The binder covers a patch of strands, loops and a short helical stretch on a DNA breaking-rejoining protein, where exposed hydrophobic side chains lie among polar and acidic ones.

Target sequence: MTKWIGAVLGAGLALVAQGAAAQQSEDVSFAPGNYGTMITGMIVGHEYRDYRLGAQAGQELFVDLKVTQTDGFGIAYLNILPPGSDDVAIYVGSMDEDSTETVPLPEDGTYTIRVYLMGNDRDAGASVSYAIDVSIQ

Starting minibinder: RNYVRVMERLARRLAEAGRGFSDDEVMSRFLSQADDIHREQGDVVTPEQRAAYERILREALAAR

Structure prediction before any mutation:
């Protein structure tokens, strides 16, 4: 079963400046009996996408980000933010040395997976489509 | 923090993504992204680091 949570992200989420969060964000849920899913999405340039996911202290979050289509170089990253954070991360993808895929979760609560671009793809306004394989273990 | 390993990883990704672009264009994009990574960490690329990063990308381009 391919469980794509299609990002329902449109121009309407560009109301970020008017809404409380103003960010393009989405809650992630697993089908009954499952501990994982695959997220798909697209970002352009300076955009980012947030995916919120509930977890408990002591669990591990598996993530695998792959670029599926781009008109740029396609170097996308993700960060994992702990509960209550809007910026500070417990995992920073752009500083990863070894293609880390599993991140220990130190707290109960809602974590954020933030997908973003850096460098020329960001600055040139490249379009990057991606898939993220996500699970909690 | 180990910037060499971070840049080795980035270099492999950009070398593959940069097929069909000139080596000079791939190098320019790599060094620009190295600048961004250092800036996010609150520092700058030193001349010695720049030389090392250039060697890293040349090796990745040769190995693809």

Every structure and outcome here reflects a computational prediction of the interface; none was measured.

The binder has 64 residues, so higher numbers always belong to the target. Its first helix runs past target M95, I75 and F73, while its second faces Y77 and M118 through D123. Each mutant is made from and compared with the reference, the best design so far.

What does L14F+E40Q do? Predicted affinity rises sharply, and this becomes the reference. In helix 1, F14 keeps leucine's contacts with target F73 and I75 and also reaches N120. In helix 2, E40 only grazes M118, whereas Q40 rests against it and hydrogen-bonds to S94 and Y116. Both the larger ring and the neutral amide may contribute.

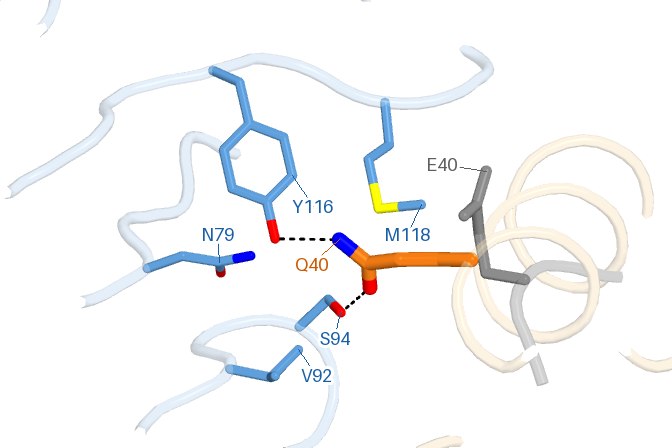
E40Q near target S94, Y116 and M118, with the old side chain gray, the new one orange and target residues blue. Here and below, any dashes link polar atoms that lie close in one sampled model; only those that persist from model to model count as bonds in the text.

How does N2L+L10Y+R13M fare? It ranks far worse. In the reference, N2 in the opening loop touches target E97, while L10 and R13 in helix 1 meet I75. The mutant cannot be placed reliably, so its contacts offer no explanation.

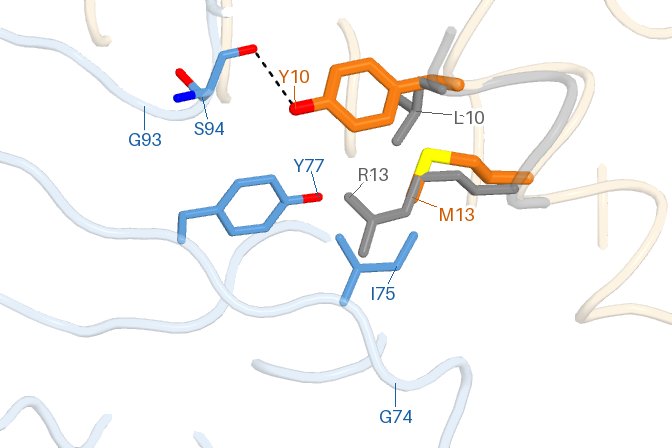
L10Y and R13M near target I75, Y77 and S94.

What about Y3F+L10P+Q33E? Predicted affinity falls steeply. F3 still meets target M95, and E33 keeps glutamine's contacts while adding a hydrogen bond to the N120 backbone. P10, however, loses I75. Proline lacks a backbone NH and may disrupt helix 1, though its effect is not isolated.

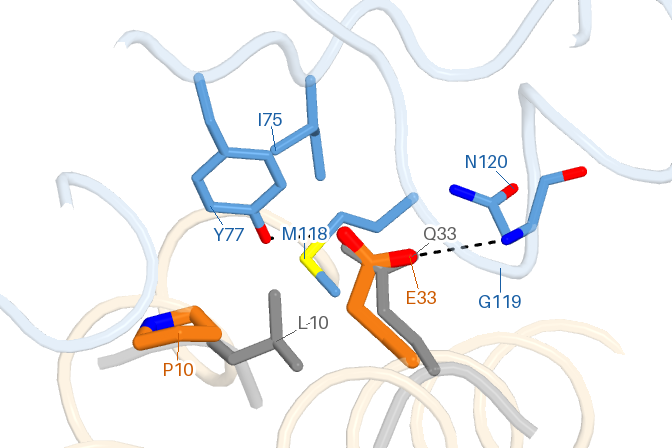
Q33E and L10P near target I75, Y77, M118 and N120.

Does V6R+A17I+Q41M help? It is a much poorer predicted binder. In helix 1, R6 adds target E97 and I17 adds N120, while position 41 in helix 2 trades M95 for V92. The binder moves and F14 loses F73, suggesting that the new side chains fit the original arrangement badly.

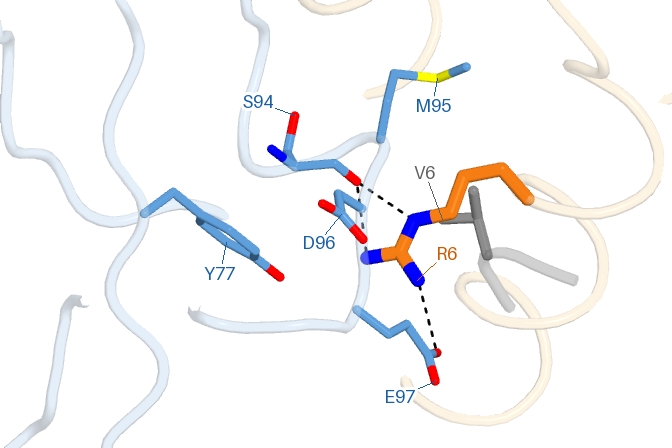
V6R near target M95, D96 and E97.

What follows from R1Q+G18Y+R29V? This mutant is predicted to bind far more weakly. Q1 retains target M95, and Y18 leans on F73, which glycine hardly reached. But the short V29 in helix 2 gives up arginine's contacts with F73 and N120, and F14 loses both too, which may outweigh the gain.

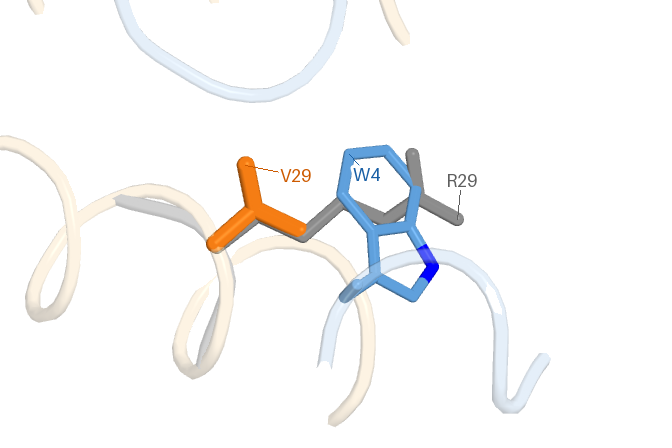
R29V with target W4, the old binder superimposed on the new pose.

How does A17M+I37S compare? It ranks much worse. M17 extends beyond target F73 to I75 and N120. In helix 2, S37 exchanges isoleucine's contact with M118 for one with M95 and a hydrogen bond to S94. The binder shifts, separating L10 and R13 from I75 and F14 from F73, a plausible cost.

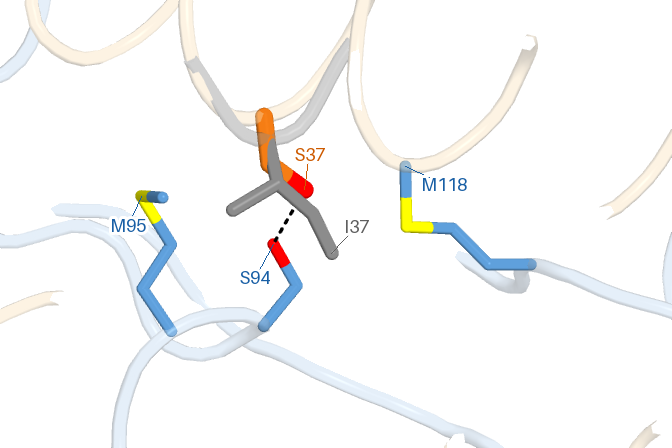
I37S near target S94, M95 and M118, the old binder superimposed on the new pose.

What does R29H do alone? Predicted affinity falls. Histidine still lies against target F73 and N120 but lacks arginine's hydrogen bond to N120, and F14 also loses N120. The shorter side chain seems to hold this edge less well.

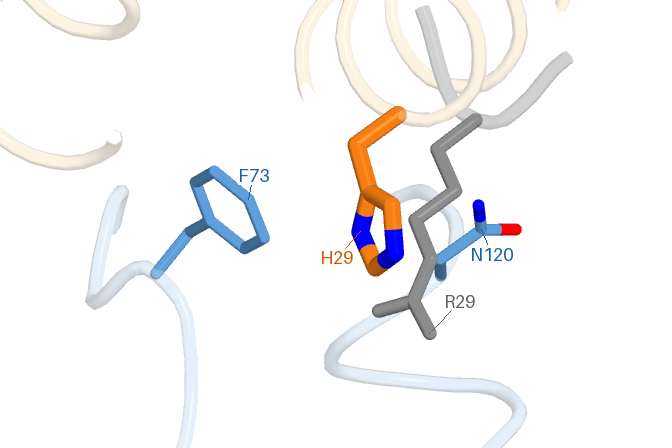
R29H beside target F73 and N120.

And L10I+R29P+D36M? It is predicted to bind much more weakly. I10 and P29 scarcely reach the target. M36, in helix 2, touches Y116 and R122 but cannot reproduce aspartate's salt bridge to R122 or its hydrogen bond to the G119 backbone. Those losses, or proline straining the helix, may explain why the binder moves and F14 leaves F73 and I75.

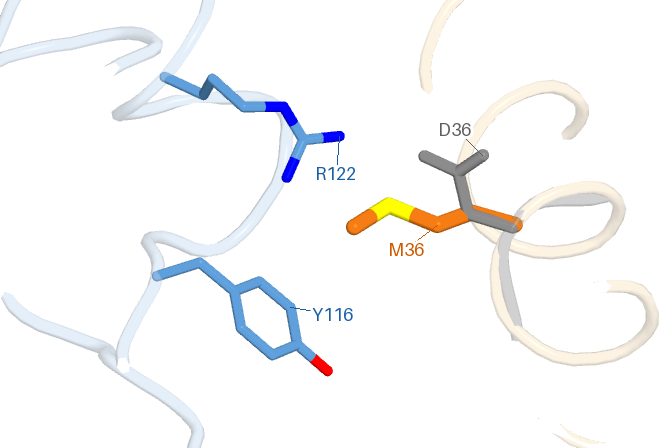
D36M near target Y116 and R122, the old binder superimposed on the new pose.

Where does Y3W+D36Y+I37M land? It ranks far worse. W3 stays on target M95, Y36 replaces the R122 salt bridge with a hydrogen bond, and M37 only brushes M118, where isoleucine sat snugly. Helix 2 may suffer from losing both a charge pair and close packing.

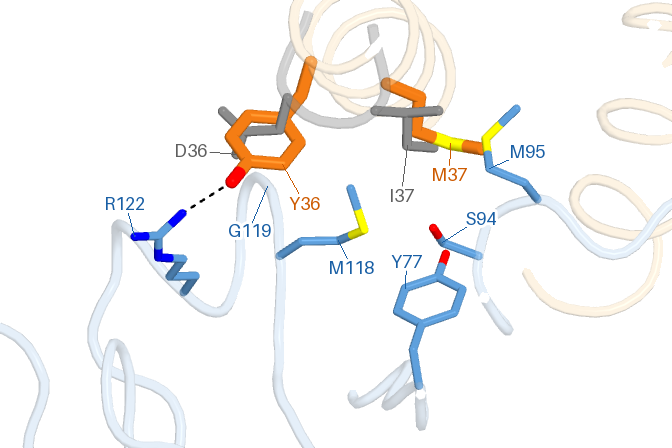
D36Y and I37M near target M95, M118, G119 and R122.

What happens with Q33D? Predicted affinity rises, and the replacement is carried forward. In the middle of helix 2, aspartate keeps the hydrogen bond to target Y77 and the contact with M118. It also nestles against Y77 and bonds to the G119 and N120 backbone, whose NH groups probably suit a short carboxylate.

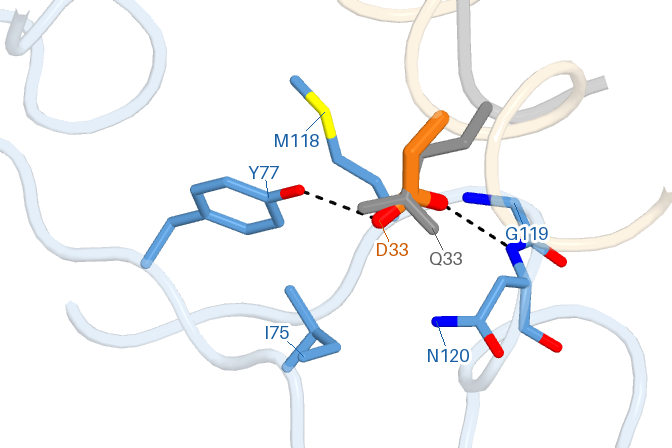
Q33D near target Y77, M118, G119 and N120.

Does L10W+D36Y help? It is a poorer predicted binder. W10 reaches beyond target Y77 to I75 and S94, but nearby R13 loses I75 and A76. Y36 hydrogen-bonds to D123 while giving up the R122 salt bridge and G119 backbone bond. The large rings may displace better interactions than they create.

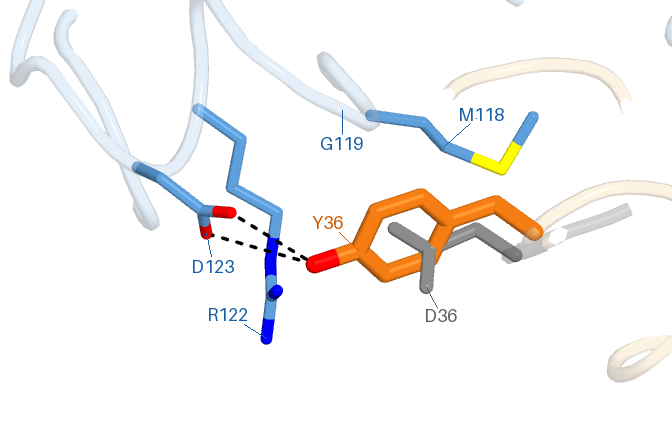
D36Y near target M118, G119, R122 and D123.

What comes of F21R+S28D? It ranks about the same, so the reference stands. In the loop between the helices, R21 keeps target F73 and adds a hydrogen bond to the G72 backbone. Position 28 in helix 2 makes no lasting contact either way. D33 loses its bonds to the target backbone, perhaps cancelling the gain.

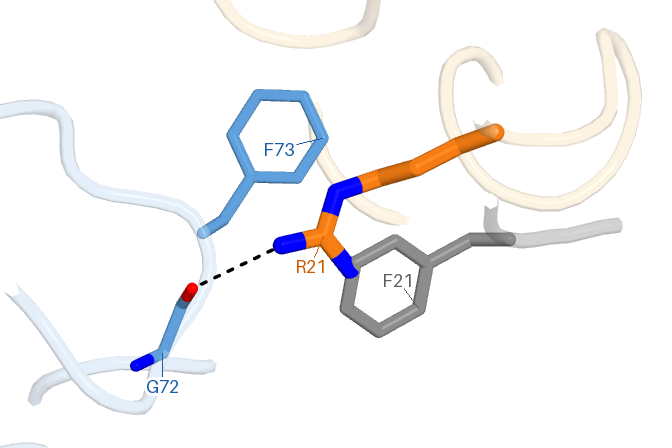
F21R beside target G72 and F73.

How about R13L+F21N? Predicted affinity is essentially unchanged, and neither replacement is kept. L13 touches target I75 without arginine's bond to the A76 backbone, and N21 lets go of F73. The binder repositions, and new bonds from R9 to the S94 and D96 backbone may compensate.

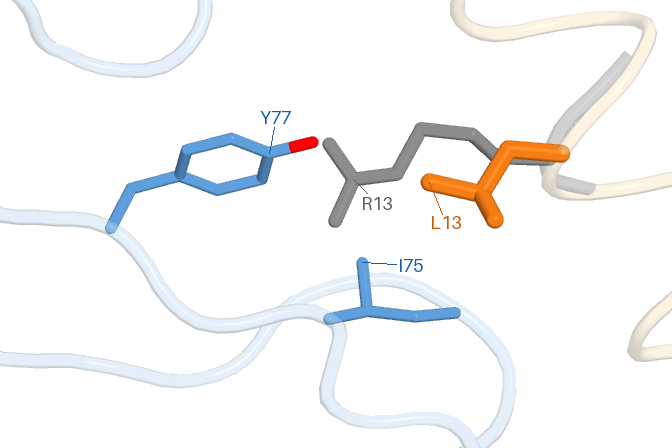
R13L near target I75 and Y77, the old binder superimposed on the new pose.

What does N2H+D33Y+Q40I bring? Predicted affinity falls sharply. H2 settles against target E97, and Y33 gains I75 and D121 but loses aspartate's bonds to the G119 and N120 backbone. Nonpolar I40 cannot bond to S94 or Y116. Losing these well-placed polar groups is a likely cause.

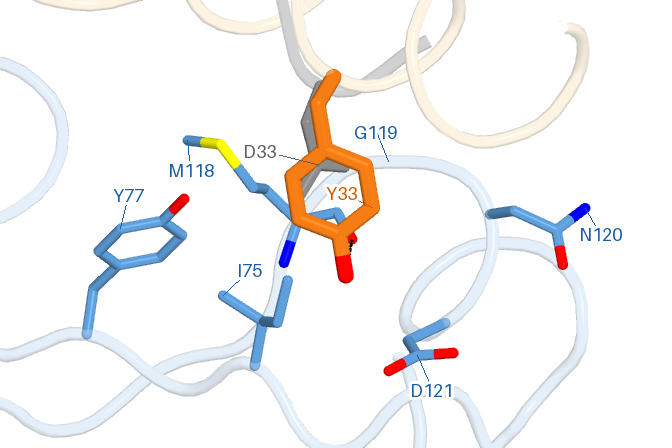
D33Y near target I75, Y77, M118 and D121.

How does A17V+R29H+D35R fare? It is predicted to bind more tightly and becomes the reference. V17 adds target I75 to alanine's F73 contact. In helix 2, R35 forms a salt bridge with D123, where aspartate had no stable partner. H29 keeps F73 and N120 but drops the hydrogen bonds to N120, which S28 now engages. Since R29H alone ranked worse in an earlier reference, the gain plausibly comes from its companions.

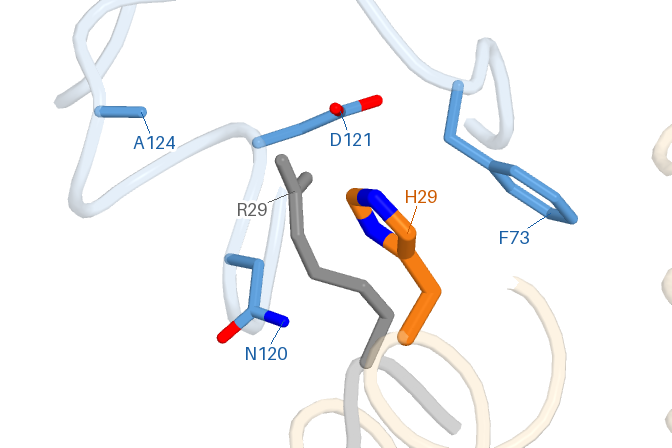
R29H near target F73, N120 and D121.

What about R5Y+F14Y+I37F? It ranks worse. In helix 1, Y5 loses arginine's contact with acidic target E97, while Y14 retains F73 and I75. F37 swaps M118 for M95, and Y3 and Q41 both lose M95, possibly crowded out by the ring.

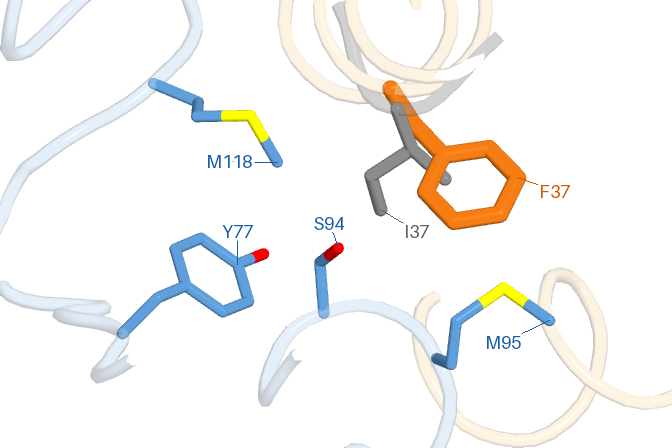
I37F near target S94, M95 and M118.

Where does N2Q+F21G+I37V land? Predicted affinity holds about level, and the reference stays. Q2 loses a marginal touch on target E97, G21 leaves F73, and V37 keeps M118 but not S94. The lost contacts appear dispensable here.

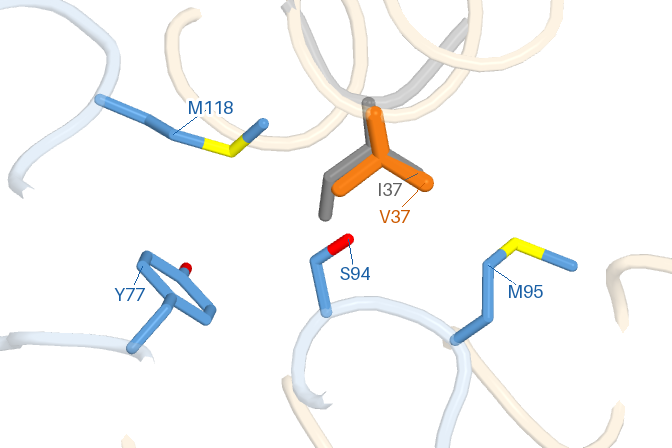
I37V near target S94, M95 and M118.

What does S32A do? It is a comparable predicted binder and is not kept. Alanine in helix 2 still lies against target G119 but loses serine's hydrogen bonds to N120. These may add little, or a new contact between I37 and M95 may offset them.

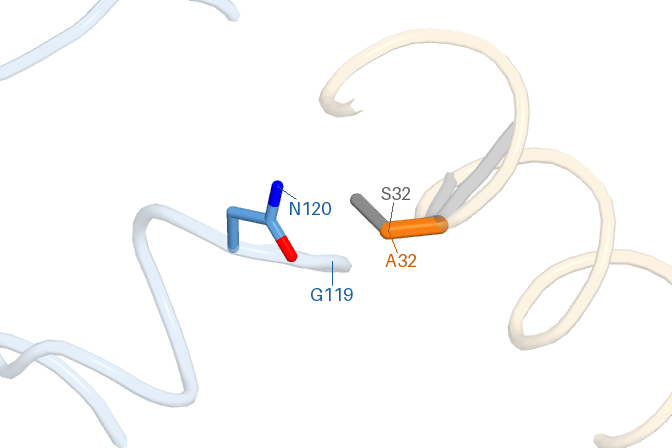
S32A beside target G119 and N120.

And F21K+S32A? It ranks roughly level, leaving the reference in place. A32 again lacks the bonds to target N120, while K21 maintains the F73 contact, presumably using its hydrocarbon stem in place of the ring.

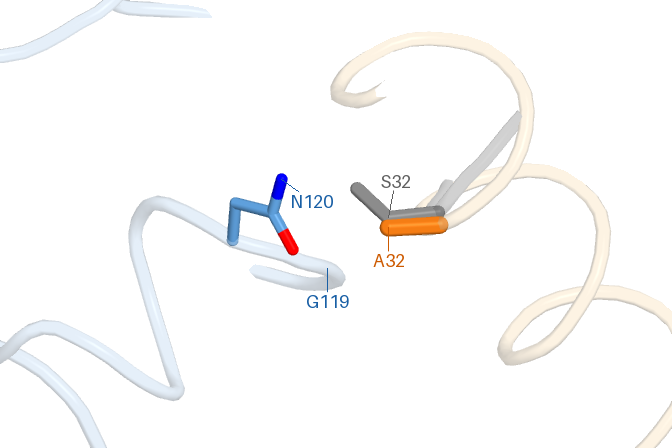
S32A with target G119 and N120.

The best design overall carries L14F+A17V+R29H+Q33D+D35R+E40Q. It is predicted to bind far more tightly than the start, with a confidently modelled interface.

Final sequence: RNYVRVMERLARRFAEVGRGFSDDEVMSHFLSDARDIHRQQGDVVTPEQRAAYERILREALAAR

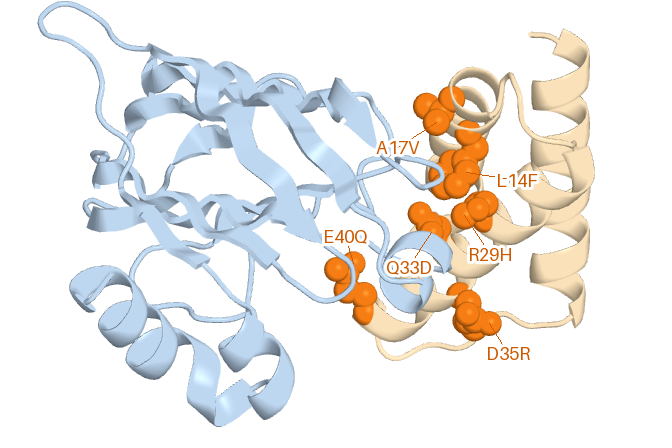
The final complex, with the target pale blue, the binder pale orange and side chains that differ from the start as orange spheres.

The predictions favor hydrophobic cover for target F73 and I75 from binder F14 and V17, with Y3 and V6 on M95 and arginines 5 and 9 beside the acidic loop around E97. On helix 2 they favor precise polar partners: a short carboxylate at 33 for Y77, the only gain isolated by a single replacement, an amide at 40 for S94 and Y116, a positive charge at 35 for D123, and aspartate at 36 by the G119 backbone. Isoleucine or valine at 37 appears to suit M118. Position 21 tolerates varied side chains, and 32 accepts alanine.

The predictions disfavor mutants with helical prolines, bulky residues at 33 or 36, or changes that pull F14 off F73, although each of these was seen only among several simultaneous replacements.